The target is the TRAM domain of the ribosomal protein uS12 methylthiotransferase RimO from Bordetella bronchiseptica.

Target sequence: STRVGREIDVLIDSVDEEGAVGRSSADAPEIDGCVYVDSEQPLKAGDMVRVRVTDSDEYDLWGERIA

Starting antibody Fv, with the heavy and light chains each numbered sequentially: VH: QVQLVQSGAEVKKPGSSVKVSCKASGGPLKHRSIGWVRQAPGQGLEWVGSVIVLYGVTNYARKFQGRVTITADKSSNIAYMELTSLRFEDTAVYYCARGRSYYNYDTGNPGYQLFAVWGQGTTVTVSS VL: QSALTQPPSASGSPGQSVTISCTGTYNDPVNLNSASWYQQHAGKVPKLMIFEASNRASGVPDRFSGSKSGNTASLTVSGLQAEDEADYYCSSDEESTGNVVFGGGTKLTVL

Folding the sequences together gives this model.
Amino acid sequence: STRVGREIDVLIDSVDEEGAVGRSSADAPEIDGCVYVDSEQPLKAGDMVRVRVTDSDEYDLWGERIA
Amino acid sequence: QVQLVQSGAEVKKPGSSVKVSCKASGGPLKHRSIGWVRQAPGQGLEWVGSVIVLYGVTNYARKFQGRVTITADKSSNIAYMELTSLRFEDTAVYYCARGRSYYNYDTGNPGYQLFAVWGQGTTVTVSS
Amino acid sequence: QSALTQPPSASGSPGQSVTISCTGTYNDPVNLNSASWYQQHAGKVPKLMIFEASNRASGVPDRFSGSKSGNTASLTVSGLQAEDEADYYCSSDEESTGNVVFGGGTKLTVL
């Protein structure tokens, strides 16, 4: 919950109808799970995107692409 | 794995209200959107409205603005659509559908709504 | 009238390809990068086929493909089979509000 509102860089691993899943970049090493990303624009594996975190649990983050 | 089960058929009089429920199993709704799409007999699909469950943010088709309320309870995994001031032309099958949605912080608008999992539909018949 | 226009019907013989168009209006712009396509067999619930203009949903055969050019999204069904006979709806989001719009639907007849 302390991570909500934080902006991080995310490398997208995969995309399907449930959304995009990625991992945080080196600038957020304390994040050791998946980052689930929603985006207004299409995403594809290999994209590096800027994400605003909207929710978290013990391991994973959820967020929305902002750039 | 994710399934949406809707409440049963309703027969209503003009001027009354209906509240349809949509319960998800096999996964939480917290990080998803729930949309409501109706289909009148012999007609196409018509979006009624949606809710982004995490934020409780709703958007409604213009023709339903003021008559529809869509809510979701992320703890119980149930979403609801309430439609008031029912008319004969509101007779339709009402589907709930689970999808993802983007919430744009800068505009306050959702985007990229899609509906990957559909409920079985709830027939609402408005007759006098 | 919908902001997304589809032909009311389309047809093809088994093994052929059919393309269904979905065109936005200039007065009610939609984000065709978000375009989705749904298949609905008679008496059944809709099924998501294509999302984000060209991505196939899980389990959808690769003979279904989507594309976008200018103000038009397209669904192409290649290698047409009898079970592809269904209604097909495109959907997208209005740019100004994020509200969802469905096209009027296209009845695809095989044979």

Every structure here is predicted, and every statement about binding is computed from those structures rather than measured.

## Step 1: heavy 32 and 105, light 33

The swaps heavy R32Y, heavy Y105R and light N33D are together predicted to be beneficial. In CDR-H3, heavy Tyr105 rests against the target's Arg52, whereas its replacement, Arg105, forms a salt bridge with target Glu64. A positive side chain is a natural partner for this acidic surface. The CDR-H1 swap runs the other way, trading the salt bridge from heavy Arg32 to target Glu18 for a hydrogen bond from Tyr32. In CDR-L1, Asp33 only grazes target Pro42, against which Asn33 packs.

Elsewhere, heavy Tyr55 gains a hydrogen bond to target Glu64, and heavy Leu54 loosens from target Asp55. Two hydrogen bonds disappear, one from the backbone of heavy Tyr103 to target Glu64 and one from heavy Tyr112 to the backbone of target Glu40. The new pairings with Glu64 may outweigh these losses, but no single swap can take the credit. All three are carried forward, and this variant becomes the current lead.

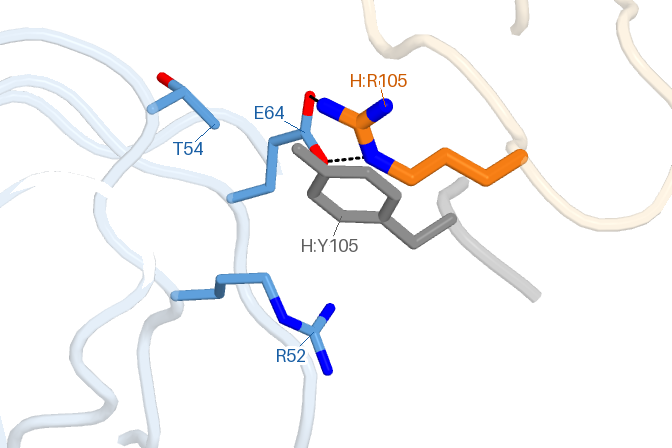
Heavy Y105R with target Arg52, Thr54 and Glu64, showing the old side chain in gray, the new one in orange and the target's residues in blue. These views use one predicted model apiece and draw its polar contacts as dashes; the text follows the consensus of the predictions, so the two can differ.

## Step 2: heavy 98 and 104

Heavy R98Y with heavy N104P is computed to be strongly unfavorable. The variant cannot be placed reliably on the target, so only the old contacts offer clues. Both positions are in CDR-H3, where Arg98 forms a salt bridge with target Glu18 and Asn104 lightly brushes target Glu40. With Arg32 already gone, Tyr98 removes the remaining salt bridge to Glu18. Proline also restricts the backbone and could reshape the loop. Either effect might be responsible, and neither swap is kept.

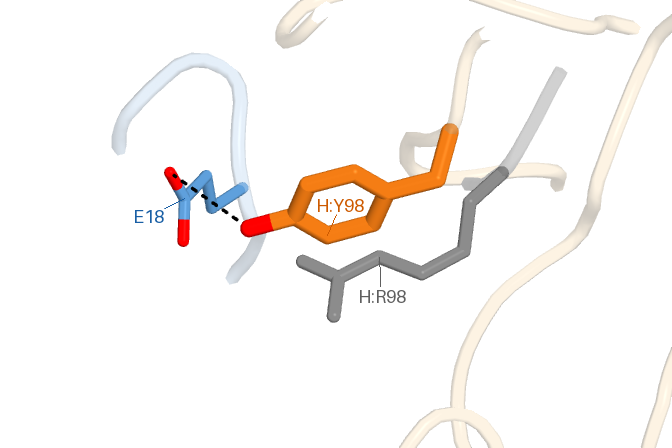
Heavy R98Y with target Glu18.

## Step 3: heavy 102, light 57

For heavy Y102H and light A57Y, the predicted effect is sharply negative. In the current lead, heavy Tyr102 of CDR-H3 lies across target Asp38, Ser39, Glu40 and Glu64, while light Ala57 of CDR-L2 sits at the fringe of target Glu17. The variant's binding mode is too uncertain to read. Histidine's smaller ring may cover less of the target, or a tyrosine may not fit in alanine's place. The lead stays as it is.

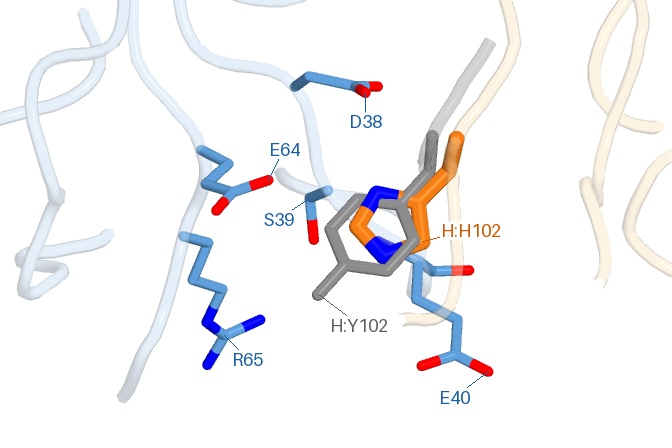
Heavy Y102H with target Asp38, Ser39, Glu40, Glu64 and Arg65.

## Step 4: heavy 54 and 98, light 57

Combining heavy L54K, heavy R98L and light A57I is expected to reduce affinity greatly. Heavy Leu54, in CDR-H2, makes only glancing contact with target Thr54 and Asp55. A lysine near that aspartate looks reasonable, but no trustworthy complex emerges to show whether they pair. Leu98, like Tyr98, lacks the charge for a salt bridge to target Glu18, and Ile57, like Tyr57, adds bulk near target Glu17. These recurring features are suspects, though neither is tested alone. All three swaps are dropped.

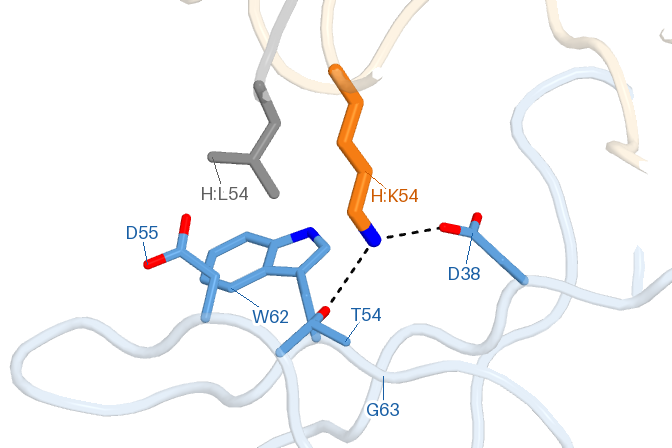
Heavy L54K with target Asp38, Thr54, Asp55, Trp62 and Gly63.

## Step 5: heavy 101

Heavy S101W on its own is far inferior to the current lead by the score. Ser101, in CDR-H3, just reaches target Asp38, and the much larger tryptophan manages only faint contact with Asp38 and Glu64. Meanwhile, heavy Tyr102 stops packing against target Asp38, and heavy Tyr55 loses its hydrogen bond to target Glu64. The indole ring appears to disturb its neighbors without finding a useful surface of its own. Serine stays.

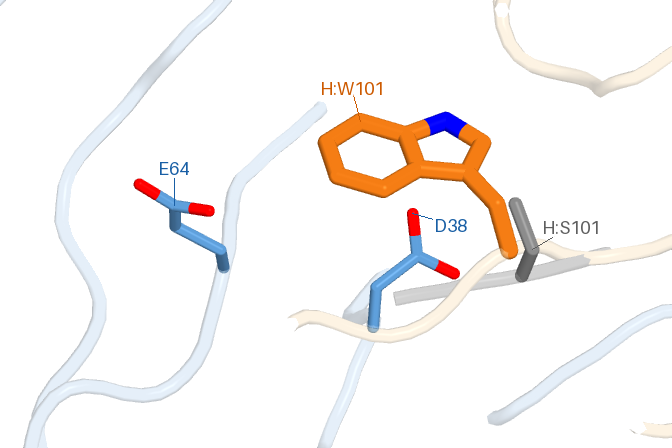
Heavy S101W with target Asp38 and Glu64.

## Step 6: heavy 103, light 51

The pair heavy Y103H and light F51N is predicted to be highly deleterious. Heavy Tyr103, in CDR-H3, has only marginal contact with target Glu64. Light Phe51 is a framework residue, yet it packs directly against the target's loop at Asp16 and Glu17. An aromatic face can lie along the backbone and methylene groups of acidic residues, and a small, polar asparagine offers much less of that surface. This is a plausible cause, but the variant has no dependable modelled position and two residues change at once. Both swaps are discarded.

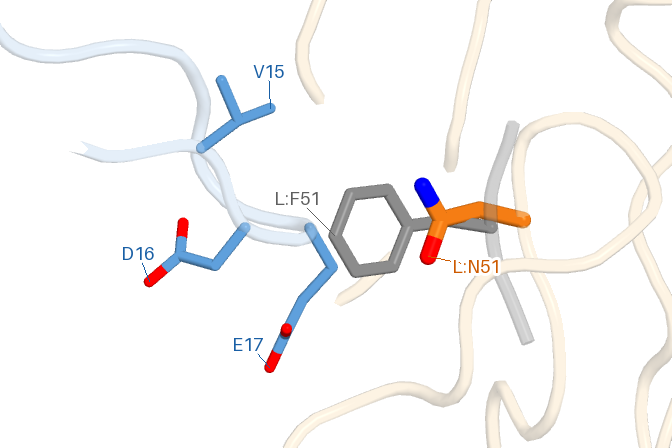
Light F51N with target Val15, Asp16 and Glu17.

## Step 7: heavy 101, 105 and 114

Three CDR-H3 swaps, heavy S101W, R105V and L114I, are together computed to be very unfavorable. The prediction does not settle on a convincing complex. Valine cannot reproduce the salt bridge from Arg105 to target Glu64, and isoleucine, which branches closer to the backbone, may not match the fit of Leu114 against target Glu17. Since Trp101 is heavily penalized by itself, however, this step says little about the other two swaps. The current lead is retained.

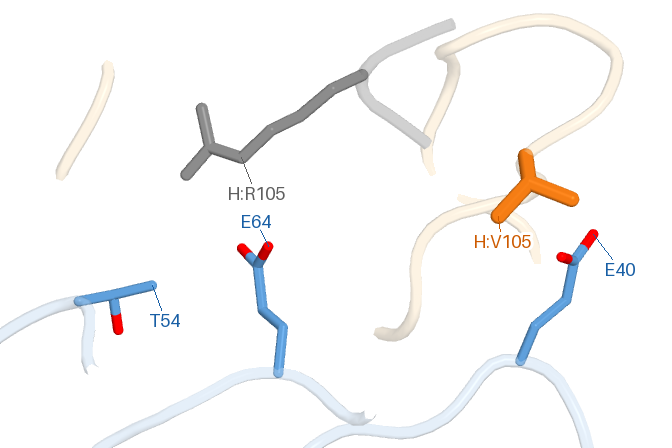
Heavy R105V, with the variant laid onto the earlier design's pose, alongside target Glu40, Thr54 and Glu64.

## Step 8: heavy 55, light 51

With heavy Y55R and light F51K, the predicted effect is strongly negative. The swaps replace a CDR-H2 tyrosine that hydrogen-bonds to target Glu64 and the phenylalanine that covers target Asp16 and Glu17. Both put positive charge near acidic residues, yet the variant finds no well-defined place on the target. Opposite charge is apparently not enough, perhaps because long, flexible side chains lack the shape of the rings they replace. Neither swap goes forward.

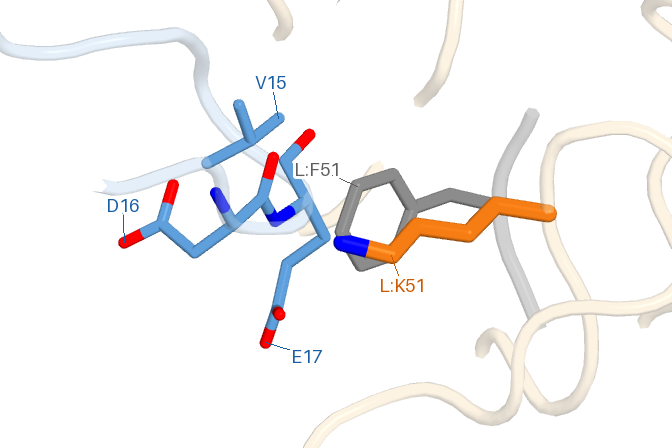
Light F51K with target Val15, Asp16 and Glu17.

## Step 9: light 35 and 93

Light A35L and light D93N are jointly expected to enhance affinity. Neither position, the first in CDR-L1 and the second in CDR-L3, has a lasting contact with the target before or after the swap. The one gain lies in the other chain, where heavy Arg100 now packs against target Glu17.

The effect is therefore probably indirect. Leucine may fill space that helps position CDR-H3, and asparagine removes a negative charge from an antibody facing an acidic target. The contacts cannot distinguish these ideas. Both swaps join the current lead.

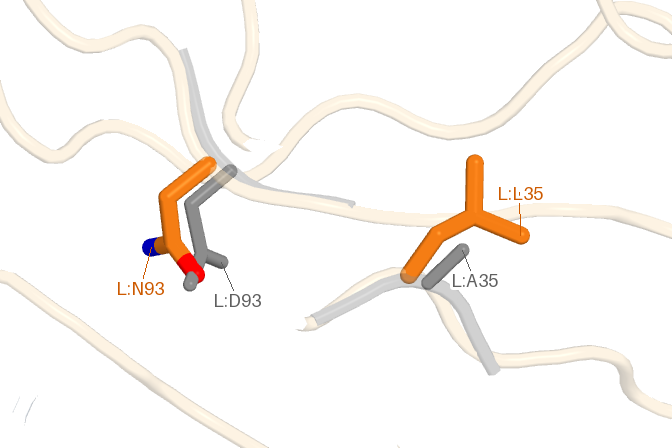
Light A35L and D93N, with no target residue close enough to be drawn.

## Step 10: heavy 57, 101 and 110

Adding heavy V57T, S101W and P110T gives a design that is far inferior by the score. Position 57 in CDR-H2 and position 110 in CDR-H3 make no consistent target contact with either side chain, and Trp101 only skims target Asp38, as serine does. The losses lie elsewhere. Heavy His31 gives up a hydrogen bond to target Trp62, heavy Tyr55 loses its bond to target Glu64, and heavy Arg100 comes away from target Glu17. The Tyr55 loss echoes step 5 and points toward the tryptophan, although removing a proline could also loosen the loop. None of the three is kept.

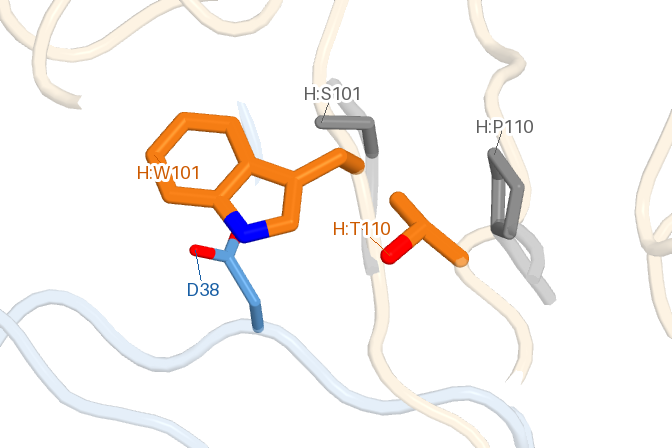
Heavy S101W and P110T with target Asp38.

## Step 11: heavy 32 and 103, light 33

Heavy Y32N, heavy Y103N and light D33W are predicted to be severely deleterious as a set. Heavy Asn32 loses the hydrogen bond that Tyr32 makes to target Glu18, probably because it is too short. Heavy Asn103 has slight contact with target Glu40 and Glu64, little different from the tyrosine's marginal role. Light Asp33 packs against target Pro42 in the current lead, whereas Trp33 hardly meets it, even though aromatic rings often stack well on proline.

Heavy Arg100 also loses its packing on target Glu17, and the salt bridge from heavy Arg105 to target Glu64 breaks. With losses this widespread, no one swap can be blamed, and the lead is unchanged.

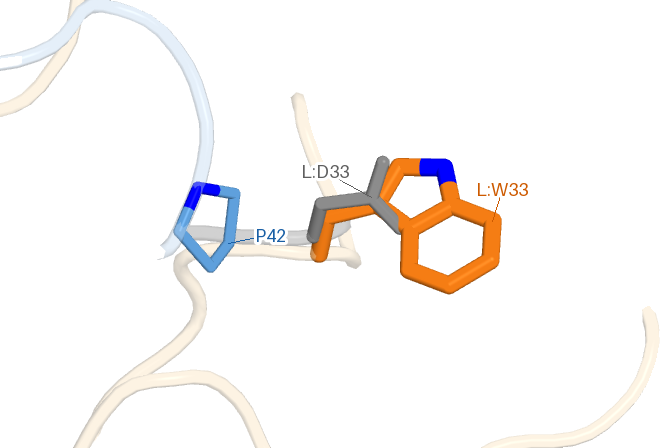
Light D33W with target Pro42.

## Step 12: heavy 101

Heavy S101W, now made alone on the lead containing light Leu35 and Asn93, is expected to reduce affinity sharply. The tryptophan again makes only fleeting contact with target Asp38 and Glu64. Glu64 loses both the hydrogen bond from heavy Tyr55 and the salt bridge from heavy Arg105, and heavy Arg100 no longer rests on target Glu17. The same result in two backgrounds suggests that this part of CDR-H3 cannot take so large a ring without displacing other contacts. Ser101 remains.

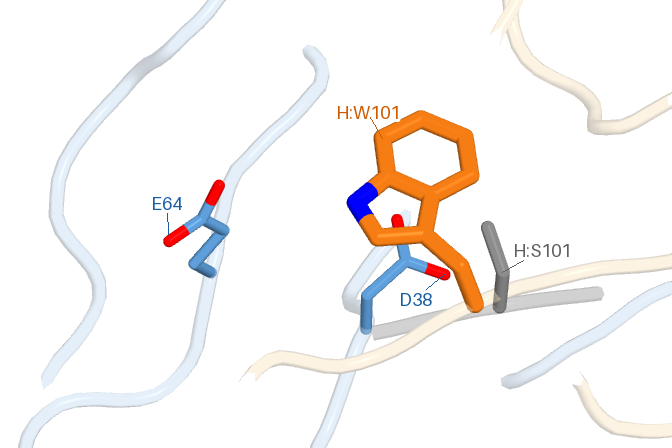
Heavy S101W with target Asp38 and Glu64.

## Step 13: heavy 31 and 101

Heavy H31F with heavy S101A is computed to be highly unfavorable. In CDR-H1, His31 both packs against and hydrogen-bonds to target Asp55 and Trp62. Phenylalanine preserves the packing, but without ring nitrogens it makes neither bond. Ala101 stays at the edge of target Asp38, much like serine, and heavy Arg105 gains some packing on target Glu64.

The missing histidine bonds are the most visible explanation. Still, alanine removes the serine hydroxyl, as tryptophan does, so that group may matter in a way the target contacts do not reveal. Both swaps are set aside.

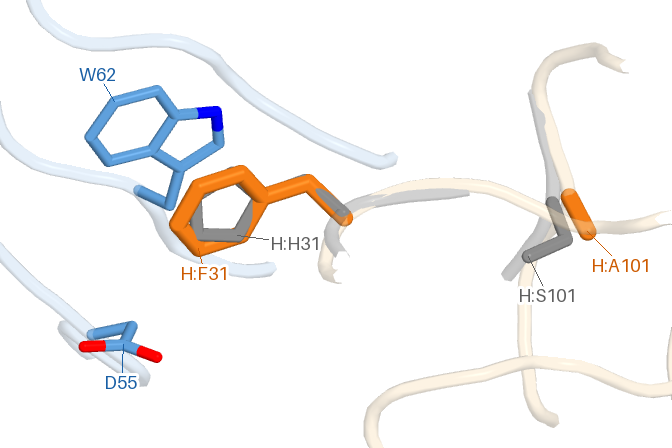
Heavy H31F and S101A with target Asp55 and Trp62.

## Step 14: light 51

The single swap light F51H is predicted to be deleterious. Histidine still packs against target Asp16 and Glu17 and even adds a hydrogen bond to the backbone of Glu17, so the contacts alone do not explain the decline. One possibility is that the larger, nonpolar phenyl ring fits better, while burying a polar ring costs more than the new bond returns. That would also agree with the results for the asparagine and lysine variants. Phe51 is retained.

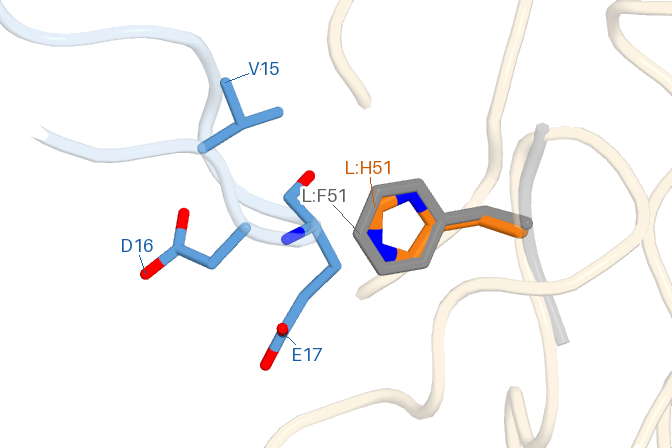
Light F51H with target Val15, Asp16 and Glu17.

## Step 15: heavy 113

For heavy Q113H, the predicted effect is positive. Neither glutamine nor histidine at this CDR-H3 position holds a contact with the target, but the surrounding interface shifts. Heavy Arg100 leaves target Glu17 and forms a salt bridge with target Asp38. Heavy Tyr102 stops packing on Asp38, and light Leu48 stops packing on Glu17. Histidine may favor a loop shape that brings Arg100 to its acidic partner, a gain that seems to outweigh the lost packing. The swap is carried forward.

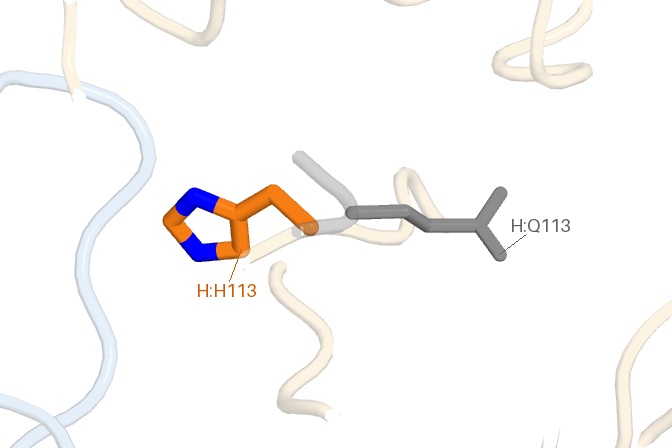
Heavy Q113H, with no target residue close enough to be drawn.

## The final design

The best design overall carries heavy R32Y, Y105R and Q113H with light N33D, A35L and D93N. It is far superior to the starting antibody by the score, and its interface is predicted with confidence.

Final sequence: VH: QVQLVQSGAEVKKPGSSVKVSCKASGGPLKHYSIGWVRQAPGQGLEWVGSVIVLYGVTNYARKFQGRVTITADKSSNIAYMELTSLRFEDTAVYYCARGRSYYNRDTGNPGYHLFAVWGQGTTVTVSS VL: QSALTQPPSASGSPGQSVTISCTGTYNDPVNLDSLSWYQQHAGKVPKLMIFEASNRASGVPDRFSGSKSGNTASLTVSGLQAEDEADYYCSSNEESTGNVVFGGGTKLTVL

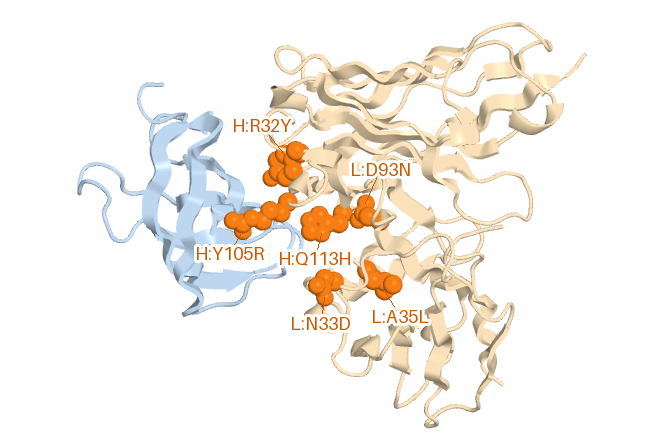
The whole final complex, with the target in pale blue, the binder in pale orange and the side chains that differ from the start as orange spheres.

## What this target wants from a binder

The predictions favor well-placed positive charges and hydrogen-bond donors against the target's acidic side chains. Heavy Lys30 pairs with target Asp55, heavy Arg98 with Glu18, and heavy Arg100 with Asp38. Heavy Tyr32 adds a hydrogen bond to target Glu18, and heavy Asn104 adds one to Glu40. At heavy 31, the preference appears to be a ring that can also hydrogen-bond, as histidine does with target Asp55 while packing on Trp62.

The target's loop at Asp16 and Glu17 is best served in these models by a largely nonpolar cover. Light Phe51 provides it, with heavy Leu114, heavy Ala116 and light Ala57 around Glu17 and light Ser58 supplying hydrogen bonds. The rings of heavy Tyr102 and Tyr103 cover target Ser39, Glu40 and Glu64, while light Asp33 and Glu52 rest against target Pro42. Heavy Tyr55 and Arg105 engage target Glu64 in earlier leads but not in the final model, so their roles are less certain. Residues away from the target also count, as heavy His113 and the pair of light Leu35 and Asn93 show, possibly by positioning CDR-H3.

The clearest things to avoid, according to the predictions, are tryptophan at heavy 101 and a polar replacement for light Phe51. Evidence from combined swaps also argues against removing heavy Arg98 or His31, enlarging light Ala57, or trading contacting aromatic rings for positive charge alone. Acidic binder residues near the target's own deserve caution too, and the final design still has one such untested liability, light Glu95 close to target Glu40.